Researcher: The target is an HNH homing endonuclease from an unclassified Saclayvirus: MQTSTKYDVGFDSDGLLVSPNGILYKGDGSIRTLYDNGKGYKFVRIHKRGTKEAKQFYVHRLVAEMFIGCVDGLQVNHIDGDKSNNCVSNLEIVTPKENIKHSHETGLSKPRRKYGSTEFRSDKVFTQAYLFVKIGVGNITQIAESLNMSRTTLSSVMNKRTHARLTNMLDEVFNL

The starting nanobody is: EVQLVESGGGLVQAGGSLRLSCVASGIDVFYSALAWYRQPPGNERDWVATILYSFIAYADSVKGRFTVSRDNAKNTLYLQMNSLEPEDTATYYCWDKENNIWGQGTLVTVSS

Modelled complex:
Amino acid sequence: MQTSTKYDVGFDSDGLLVSPNGILYKGDGSIRTLYDNGKGYKFVRIHKRGTKEAKQFYVHRLVAEMFIGCVDGLQVNHIDGDKSNNCVSNLEIVTPKENIKHSHETGLSKPRRKYGSTEFRSDKVFTQAYLFVKIGVGNITQIAESLNMSRTTLSSVMNKRTHARLTNMLDEVFNL
Amino acid sequence: EVQLVESGGGLVQAGGSLRLSCVASGIDVFYSALAWYRQPPGNERDWVATILYSFIAYADSVKGRFTVSRDNAKNTLYLQMNSLEPEDTATYYCWDKENNIWGQGTLVTVSS
Repeated sequence: MQTSTKYDVGFDSDGLLVSPNGILYKGDGSIRTLYDNGKGYKFVRIHKRGTKEAKQFYVHRLVAEMFIGCVDGLQVNHIDGDKSNNCVSNLEIVTPKENIKHSHETGLSKPRRKYGSTEFRSDKVFTQAYLFVKIGVGNITQIAESLNMSRTTLSSVMNKRTHARLTNMLDEVFNL
Repeated sequence: EVQLVESGGGLVQAGGSLRLSCVASGIDVFYSALAWYRQPPGNERDWVATILYSFIAYADSVKGRFTVSRDNAKNTLYLQMNSLEPEDTATYYCWDKENNIWGQGTLVTVSS
């Protein structure tokens, strides 16, 4: 199973897997190199196949989008102020002030959104935990810690003692 | 109401490339299990690829030639098809697994 480059339509890459602790992997499980923009923000470069052309993607935005929600047109802040700490628990999605009225009128989002503030143990979290372990990026202990869930909880999901409807669907759609 | 609208099909010579689009409404393409299927003339629909979050799976027949991607700002799913062969001739559909919603399809014809 391969991962995709979310922001790079038309770029062919070695895959991009975004873990909840801010470590990024290639599709083969090797760790991607992180660069610094000179101001402390970490990013990756994703190359277009057969060329030197590349795009840059900020780690905090990738992690927030993967585990919290859509970041398009929004800001992603580091809660503790440490820009190198890209663990999802240290990230929040912030609606700019000029967009707050629109968000309230549509009910799309709150001014600030954090991992686990309202959606802990959701199907979205279990889906990603299941798939990360199935593709061998991390073991049950590592993935459970990254998602702030107990190893026992994740082990039950992997063994289909819990959430079997979800994990059976994932096996089917991903041909696992 | 969930809707999926495919486009980008057409006639192409063997060895050529096409990019298909699937514009979604009523769902968020990043958080939905979406798939590409194709139906060759006179045959059943065949699975091509599935995407959910950053995870993608491909049918063996298209691996290395086809690439799935998304543009979240446009709420659009793409299928980049390279090194096309006459056997790739089919109507291509996008599918939302959770709602069991299909697009209308877009025809791809690959000539020798």

Modeller: All structures and binding outcomes here are computed predictions, not measurements.

Researcher: Numbering each chain sequentially, what does the binder mutant Y31→H/S54→Y do to binding?

Modeller: Predicted binding becomes much stronger, making this the baseline. In CDR2, S54 only grazes target M66, whereas Y54 lies against target F11 and L16, hydrogen-bonds to E65 and pairs backbones with G10. In CDR1, H31 keeps the tyrosine's hydrogen bond to the target's E65 backbone and trades those to G69 and C70 for M66. The pose shifts, and binder I56 pairs backbones with target D8. The new ring plausibly anchors CDR2, though either substitution could contribute.

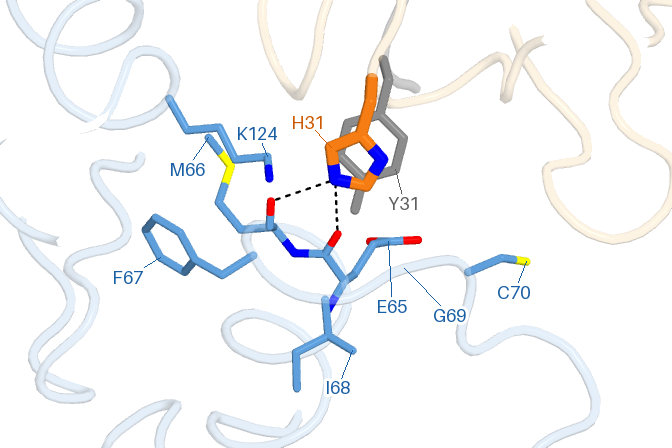
Y31→H, with the old side chain gray, the new one orange, and target residues including E65, M66 and K124 blue. Dashes in these pictures mark polar contacts in a single prediction; the description keeps to bonds found in a majority of the models.

Researcher: Any binding benefit from T50→S/L52→N?

Modeller: None; it's a large predicted liability. In the baseline, both CDR2 residues touch target F174, and T50 also contacts target V173 and hydrogen-bonds to its backbone. The mutant has no reliable pose. Polar asparagine may suit this hydrophobic patch poorly, but I can't separate its effect from the serine's.

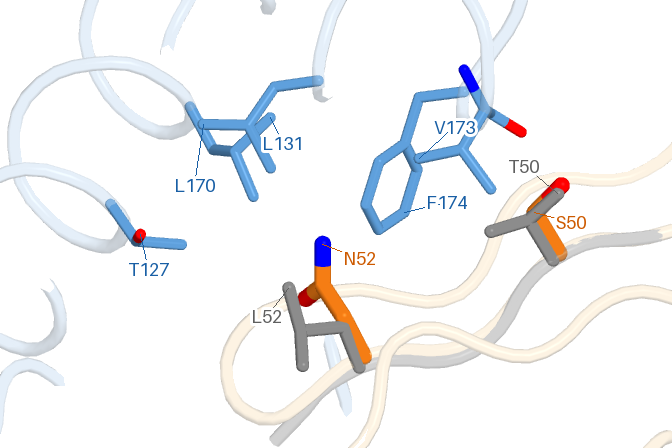
T50→S/L52→N, overlaid on the baseline pose near target L131, V173 and F174.

Researcher: Is it correct that I51→L/Y53→R outperforms the baseline?

Modeller: No, it's predicted to underperform badly. In CDR2, I51 only brushes target F174, while Y53 rests against target M66, K124 and T127. The mutant can't be placed with confidence. Replacing an aromatic ring with a positive charge near that lysine could be unfavorable, though the leucine may also matter.

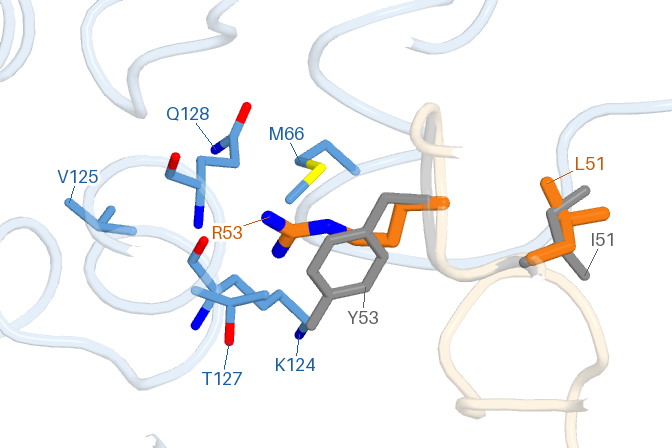
I51→L/Y53→R, overlaid on the baseline pose near target M66, K124 and T127.

Researcher: Does Y58→V weaken or strengthen binding?

Modeller: It strengthens predicted binding, and V58 joins the baseline. At this CDR2 position, tyrosine makes only glancing contact with target D8, and valine is just as marginal near target K6. The contacts don't explain the gain.

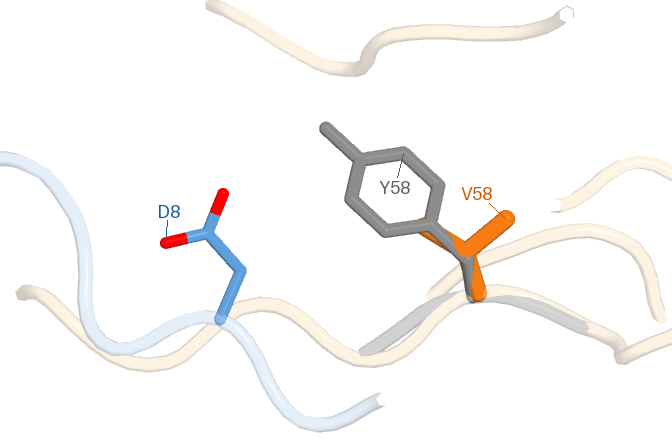
Y58→V beside target D8.

Researcher: How would you describe the impact of Y53→F/Y54→S?

Modeller: Strongly negative, by prediction. F53 preserves the tyrosine's contacts with target M66, K124 and T127. S54, however, loses packing against target L16, L62 and M66, along with the hydrogen bonds to G10 and E65. Binder K97 also loses target M169. The contacts point toward position 54, where serine is probably too short to fill the space, although two residues change together.

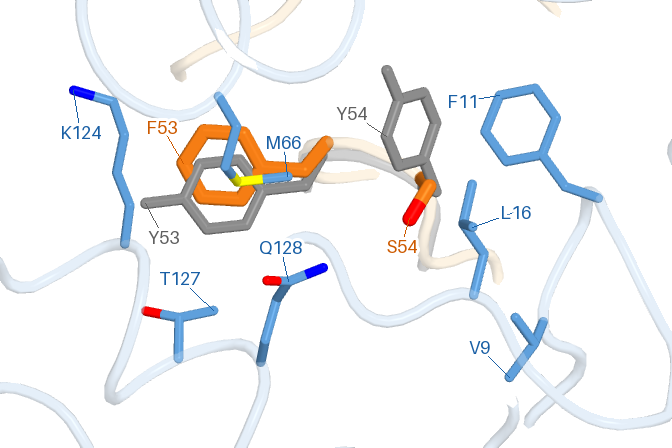
Y53→F/Y54→S among target residues including L16, M66, K124 and T127.

Researcher: Assume T50→F is introduced. Is binding predicted to drop?

Modeller: Yes, it's predicted to drop steeply. Threonine fits against target V173 and F174, and with phenylalanine no dependable pose emerges. Although the patch is hydrophobic, I infer that there is too little room for a ring at this position.

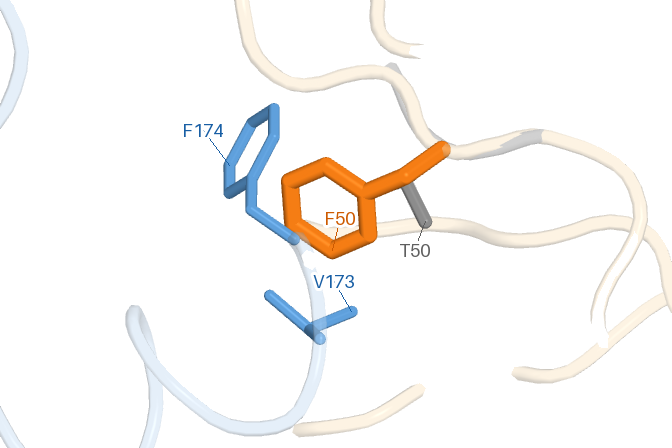
T50→F, overlaid on the baseline pose beside target V173 and F174.

Researcher: What consequence does A57→Y have?

Modeller: Modelled binding becomes much weaker. This CDR2 alanine contacts target Y7 and F174; tyrosine keeps both and adds L176. Those contacts don't account for the loss. The larger side chain may be hard to accommodate, and touching more of the target need not mean fitting it better.

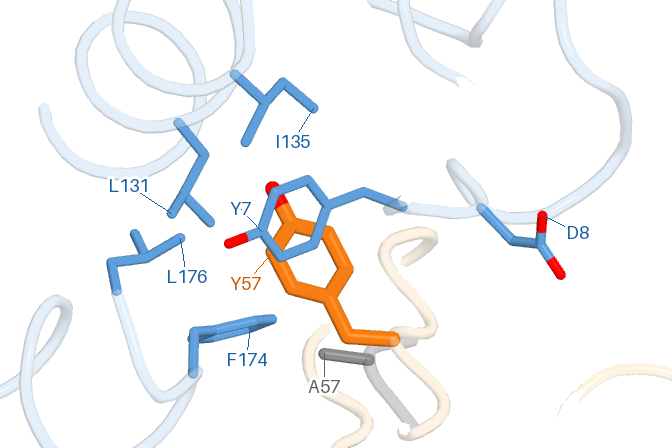
A57→Y with target residues including Y7, F174 and L176.

Researcher: Any benefit from Y54→I/E98→L?

Modeller: None; the predictions make it a serious liability. Binder Y54 nestles against target L16, L62 and M66 and hydrogen-bonds to G10 and E65, while E98 in CDR3 scarcely reaches target M169. The mutant's placement is uncertain. Isoleucine is hydrophobic but lacks tyrosine's reach and hydroxyl, a plausible cost, though the leucine could contribute too.

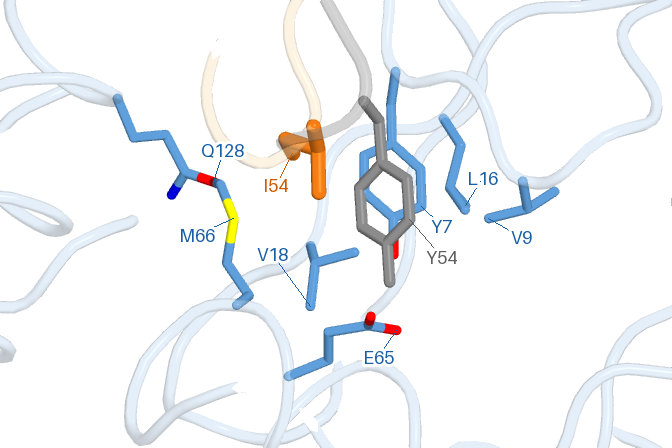
Y54→I with target residues including L16, E65 and M66.

Researcher: Is it fair to say that Y53→H/I56→G outperforms the baseline?

Modeller: No, it falls far short in the predictions. H53 retains target M66 but loses K124 and T127, and G56 loses the backbone pairing with target D8. The pose shifts: binder Y54 gains target V18, but binder H31 loses its bond to target M66, and binder K97 its contact with target M169. A smaller ring and a flexible glycine may both loosen CDR2.

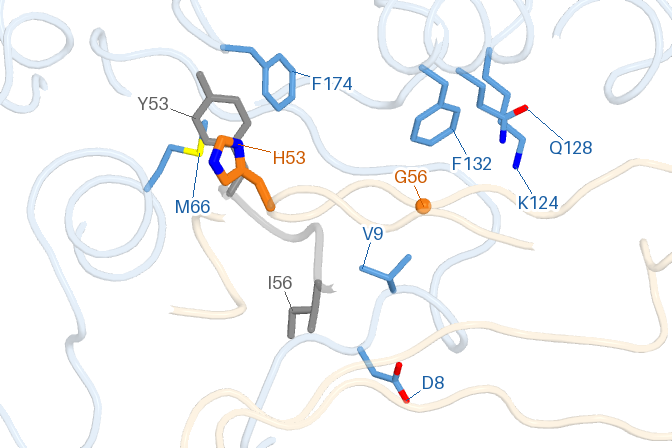
Y53→H/I56→G near target residues including D8, V9, M66 and K124.

Researcher: Does T50→G/K97→R weaken or strengthen binding?

Modeller: It strengthens computed binding, and both substitutions enter the baseline. G50 gives up threonine's hydrogen bond to the target's V173 backbone and most of its packing. Binder framework residue W47 now bonds to that backbone and meets target F174, so glycine may make room for it. In CDR3, R97 keeps lysine's salt bridge to target E172 and contacts with M169 and V173. Elsewhere, binder Y54 gains target V9, while binder F30 loses target M66. Neither substitution can take the credit alone.

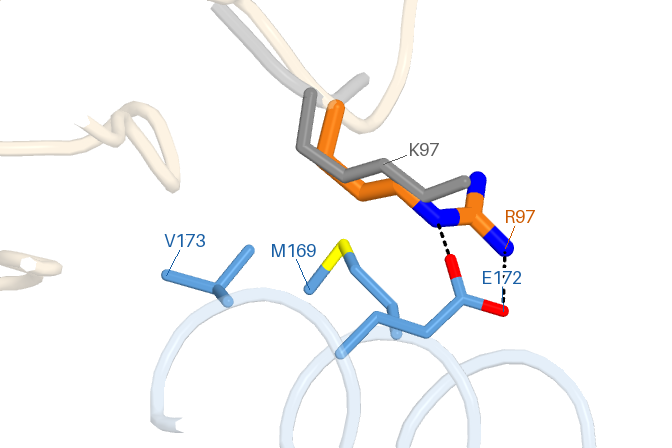
K97→R beside target M169, E172 and V173.

Researcher: How would you describe the impact of Y54→S by itself?

Modeller: The expected impact is strongly negative. Y54 now contacts target T5, V9, L16, L62, E65 and M66, with hydrogen bonds to G10 and E65. Serine merely rests against target Y7. Its neighbors suffer too: binder F55 loses target G10, and binder I56 its bond and packing with target D8. This isolates the tyrosine's importance and suggests that it holds the adjoining loop in place.

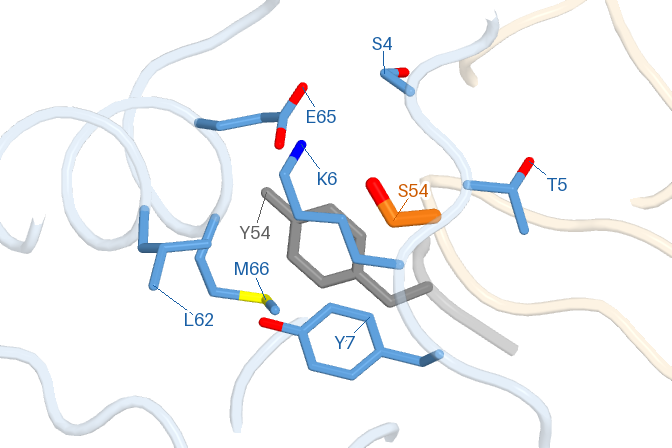
Y54→S with target residues including T5, Y7, L62 and E65.

Researcher: Suppose Y53→Q/Y54→V is introduced. Is binding predicted to drop?

Modeller: Yes, the predicted drop is large. Q53 keeps only target K124, and V54 touches target Y7 and E65 without the tyrosine's hydrogen bonds. In the shifted pose, binder F55 and I56 pick up target T127 and T5 respectively, but binder H31 loses its bonds to target E65 and M66. Removing both rings seems to unsettle CDR1 as well.

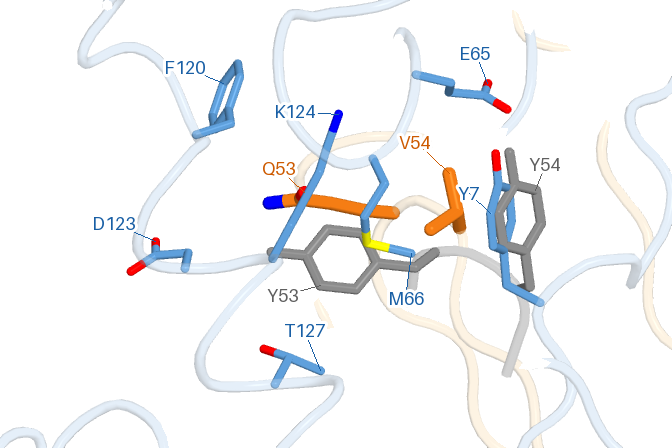
Y53→Q/Y54→V near target residues including Y7, E65, M66 and K124.

Researcher: What does Y54→M do to binding?

Modeller: Predicted binding becomes much weaker. Methionine finds hydrophobic partners in target Y7, V9, V18 and M66, but loses L16, L62 and the hydrogen bonds to G10 and E65. Binder H31 also loses target K124 and its bond to M66. Hydrophobicity alone appears insufficient here; the site probably favors a rigid ring with a polar tip.

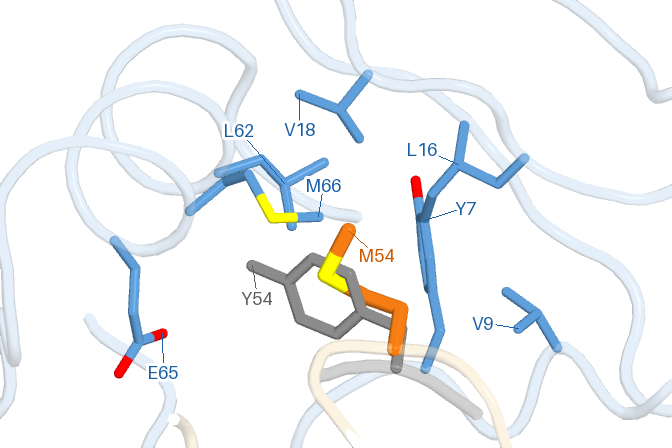
Y54→M among target residues including V9, V18, E65 and M66.

Researcher: Any binding benefit from A33→D/Y53→A?

Modeller: None; it's a major liability in the modelling. In the baseline, CDR1's A33 sits against target M169 and V173, and binder Y53 spans target M66, K124 and T127. The mutant yields no trustworthy pose. Aspartate would bring charge to a hydrophobic patch, and alanine would remove the ring's packing, so either could be responsible.

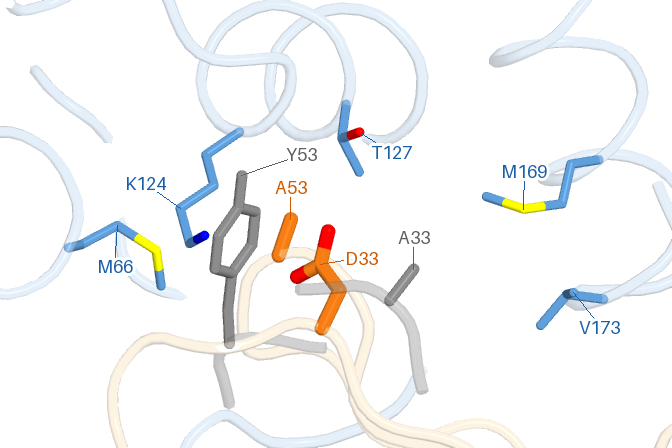
A33→D/Y53→A, overlaid on the baseline pose near target M66, K124, M169 and V173.

Researcher: Is it correct that I56→T/V58→Y outperforms the baseline?

Modeller: No, predicted performance is about on par, so the baseline stays. I56 packs against target D8 and hydrogen-bonds to it through its own backbone, whereas T56 contacts target Y7. V58 has no consistent partner, and Y58 only skims target D8. The substitutions may each matter little here, or they may offset each other.

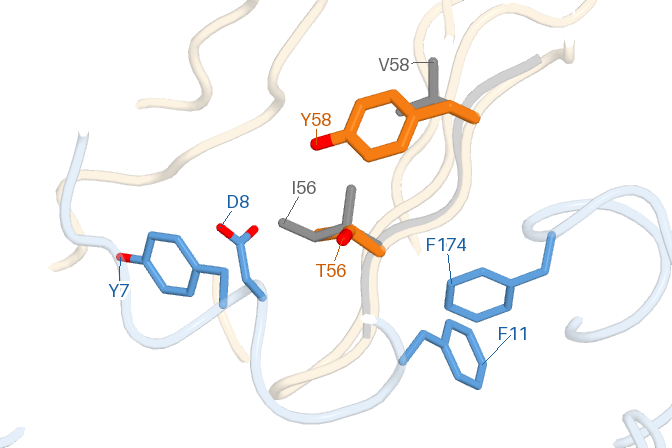
I56→T/V58→Y near target Y7, D8, F11 and F174.

Researcher: Which design comes out best overall?

Modeller: The one carrying Y31→H/T50→G/S54→Y/Y58→V/K97→R. It is predicted to bind far better than the start, with a confidently modelled interface.

Its sequence is: EVQLVESGGGLVQAGGSLRLSCVASGIDVFHSALAWYRQPPGNERDWVAGILYYFIAVADSVKGRFTVSRDNAKNTLYLQMNSLEPEDTATYYCWDRENNIWGQGTLVTVSS

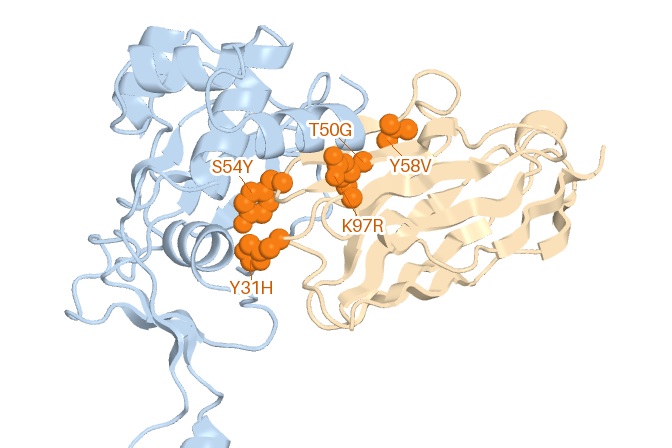
The final complex, with the target pale blue, the binder pale orange and side chains that differ from the start as orange spheres.

Researcher: What does this target want from a binder?

Modeller: The predictions favor an aromatic CDR2. The clearest preference is tyrosine at binder position 54, packing against target V9, L16, L62 and M66 while hydrogen-bonding to E65. Binder Y53 covers target M66, K124 and T127; phenylalanine keeps those contacts, but all evidence at 53 comes from paired substitutions. Binder L52 and F55 meet the hydrophobic surface around target F174, and the backbone at binder 54 and 56 bonds to target G10 and D8.

Around that core, the favored design has H31 bonding to the target's E65 and M66 backbone, a small nonpolar residue at binder 33, and a positive charge at binder 97 facing target E172. Glycine at binder 50, favored together with R97, accompanies a bond from binder W47 to target V173.

On the binder, the predictions argue against bulky rings at 50 or 57 and against serine or aliphatic replacements for Y54. Less certainly, because the substitutions come in pairs, they also disfavor charge at 33, a polar residue at 52, small or strongly polar residues at 53, and glycine at 56.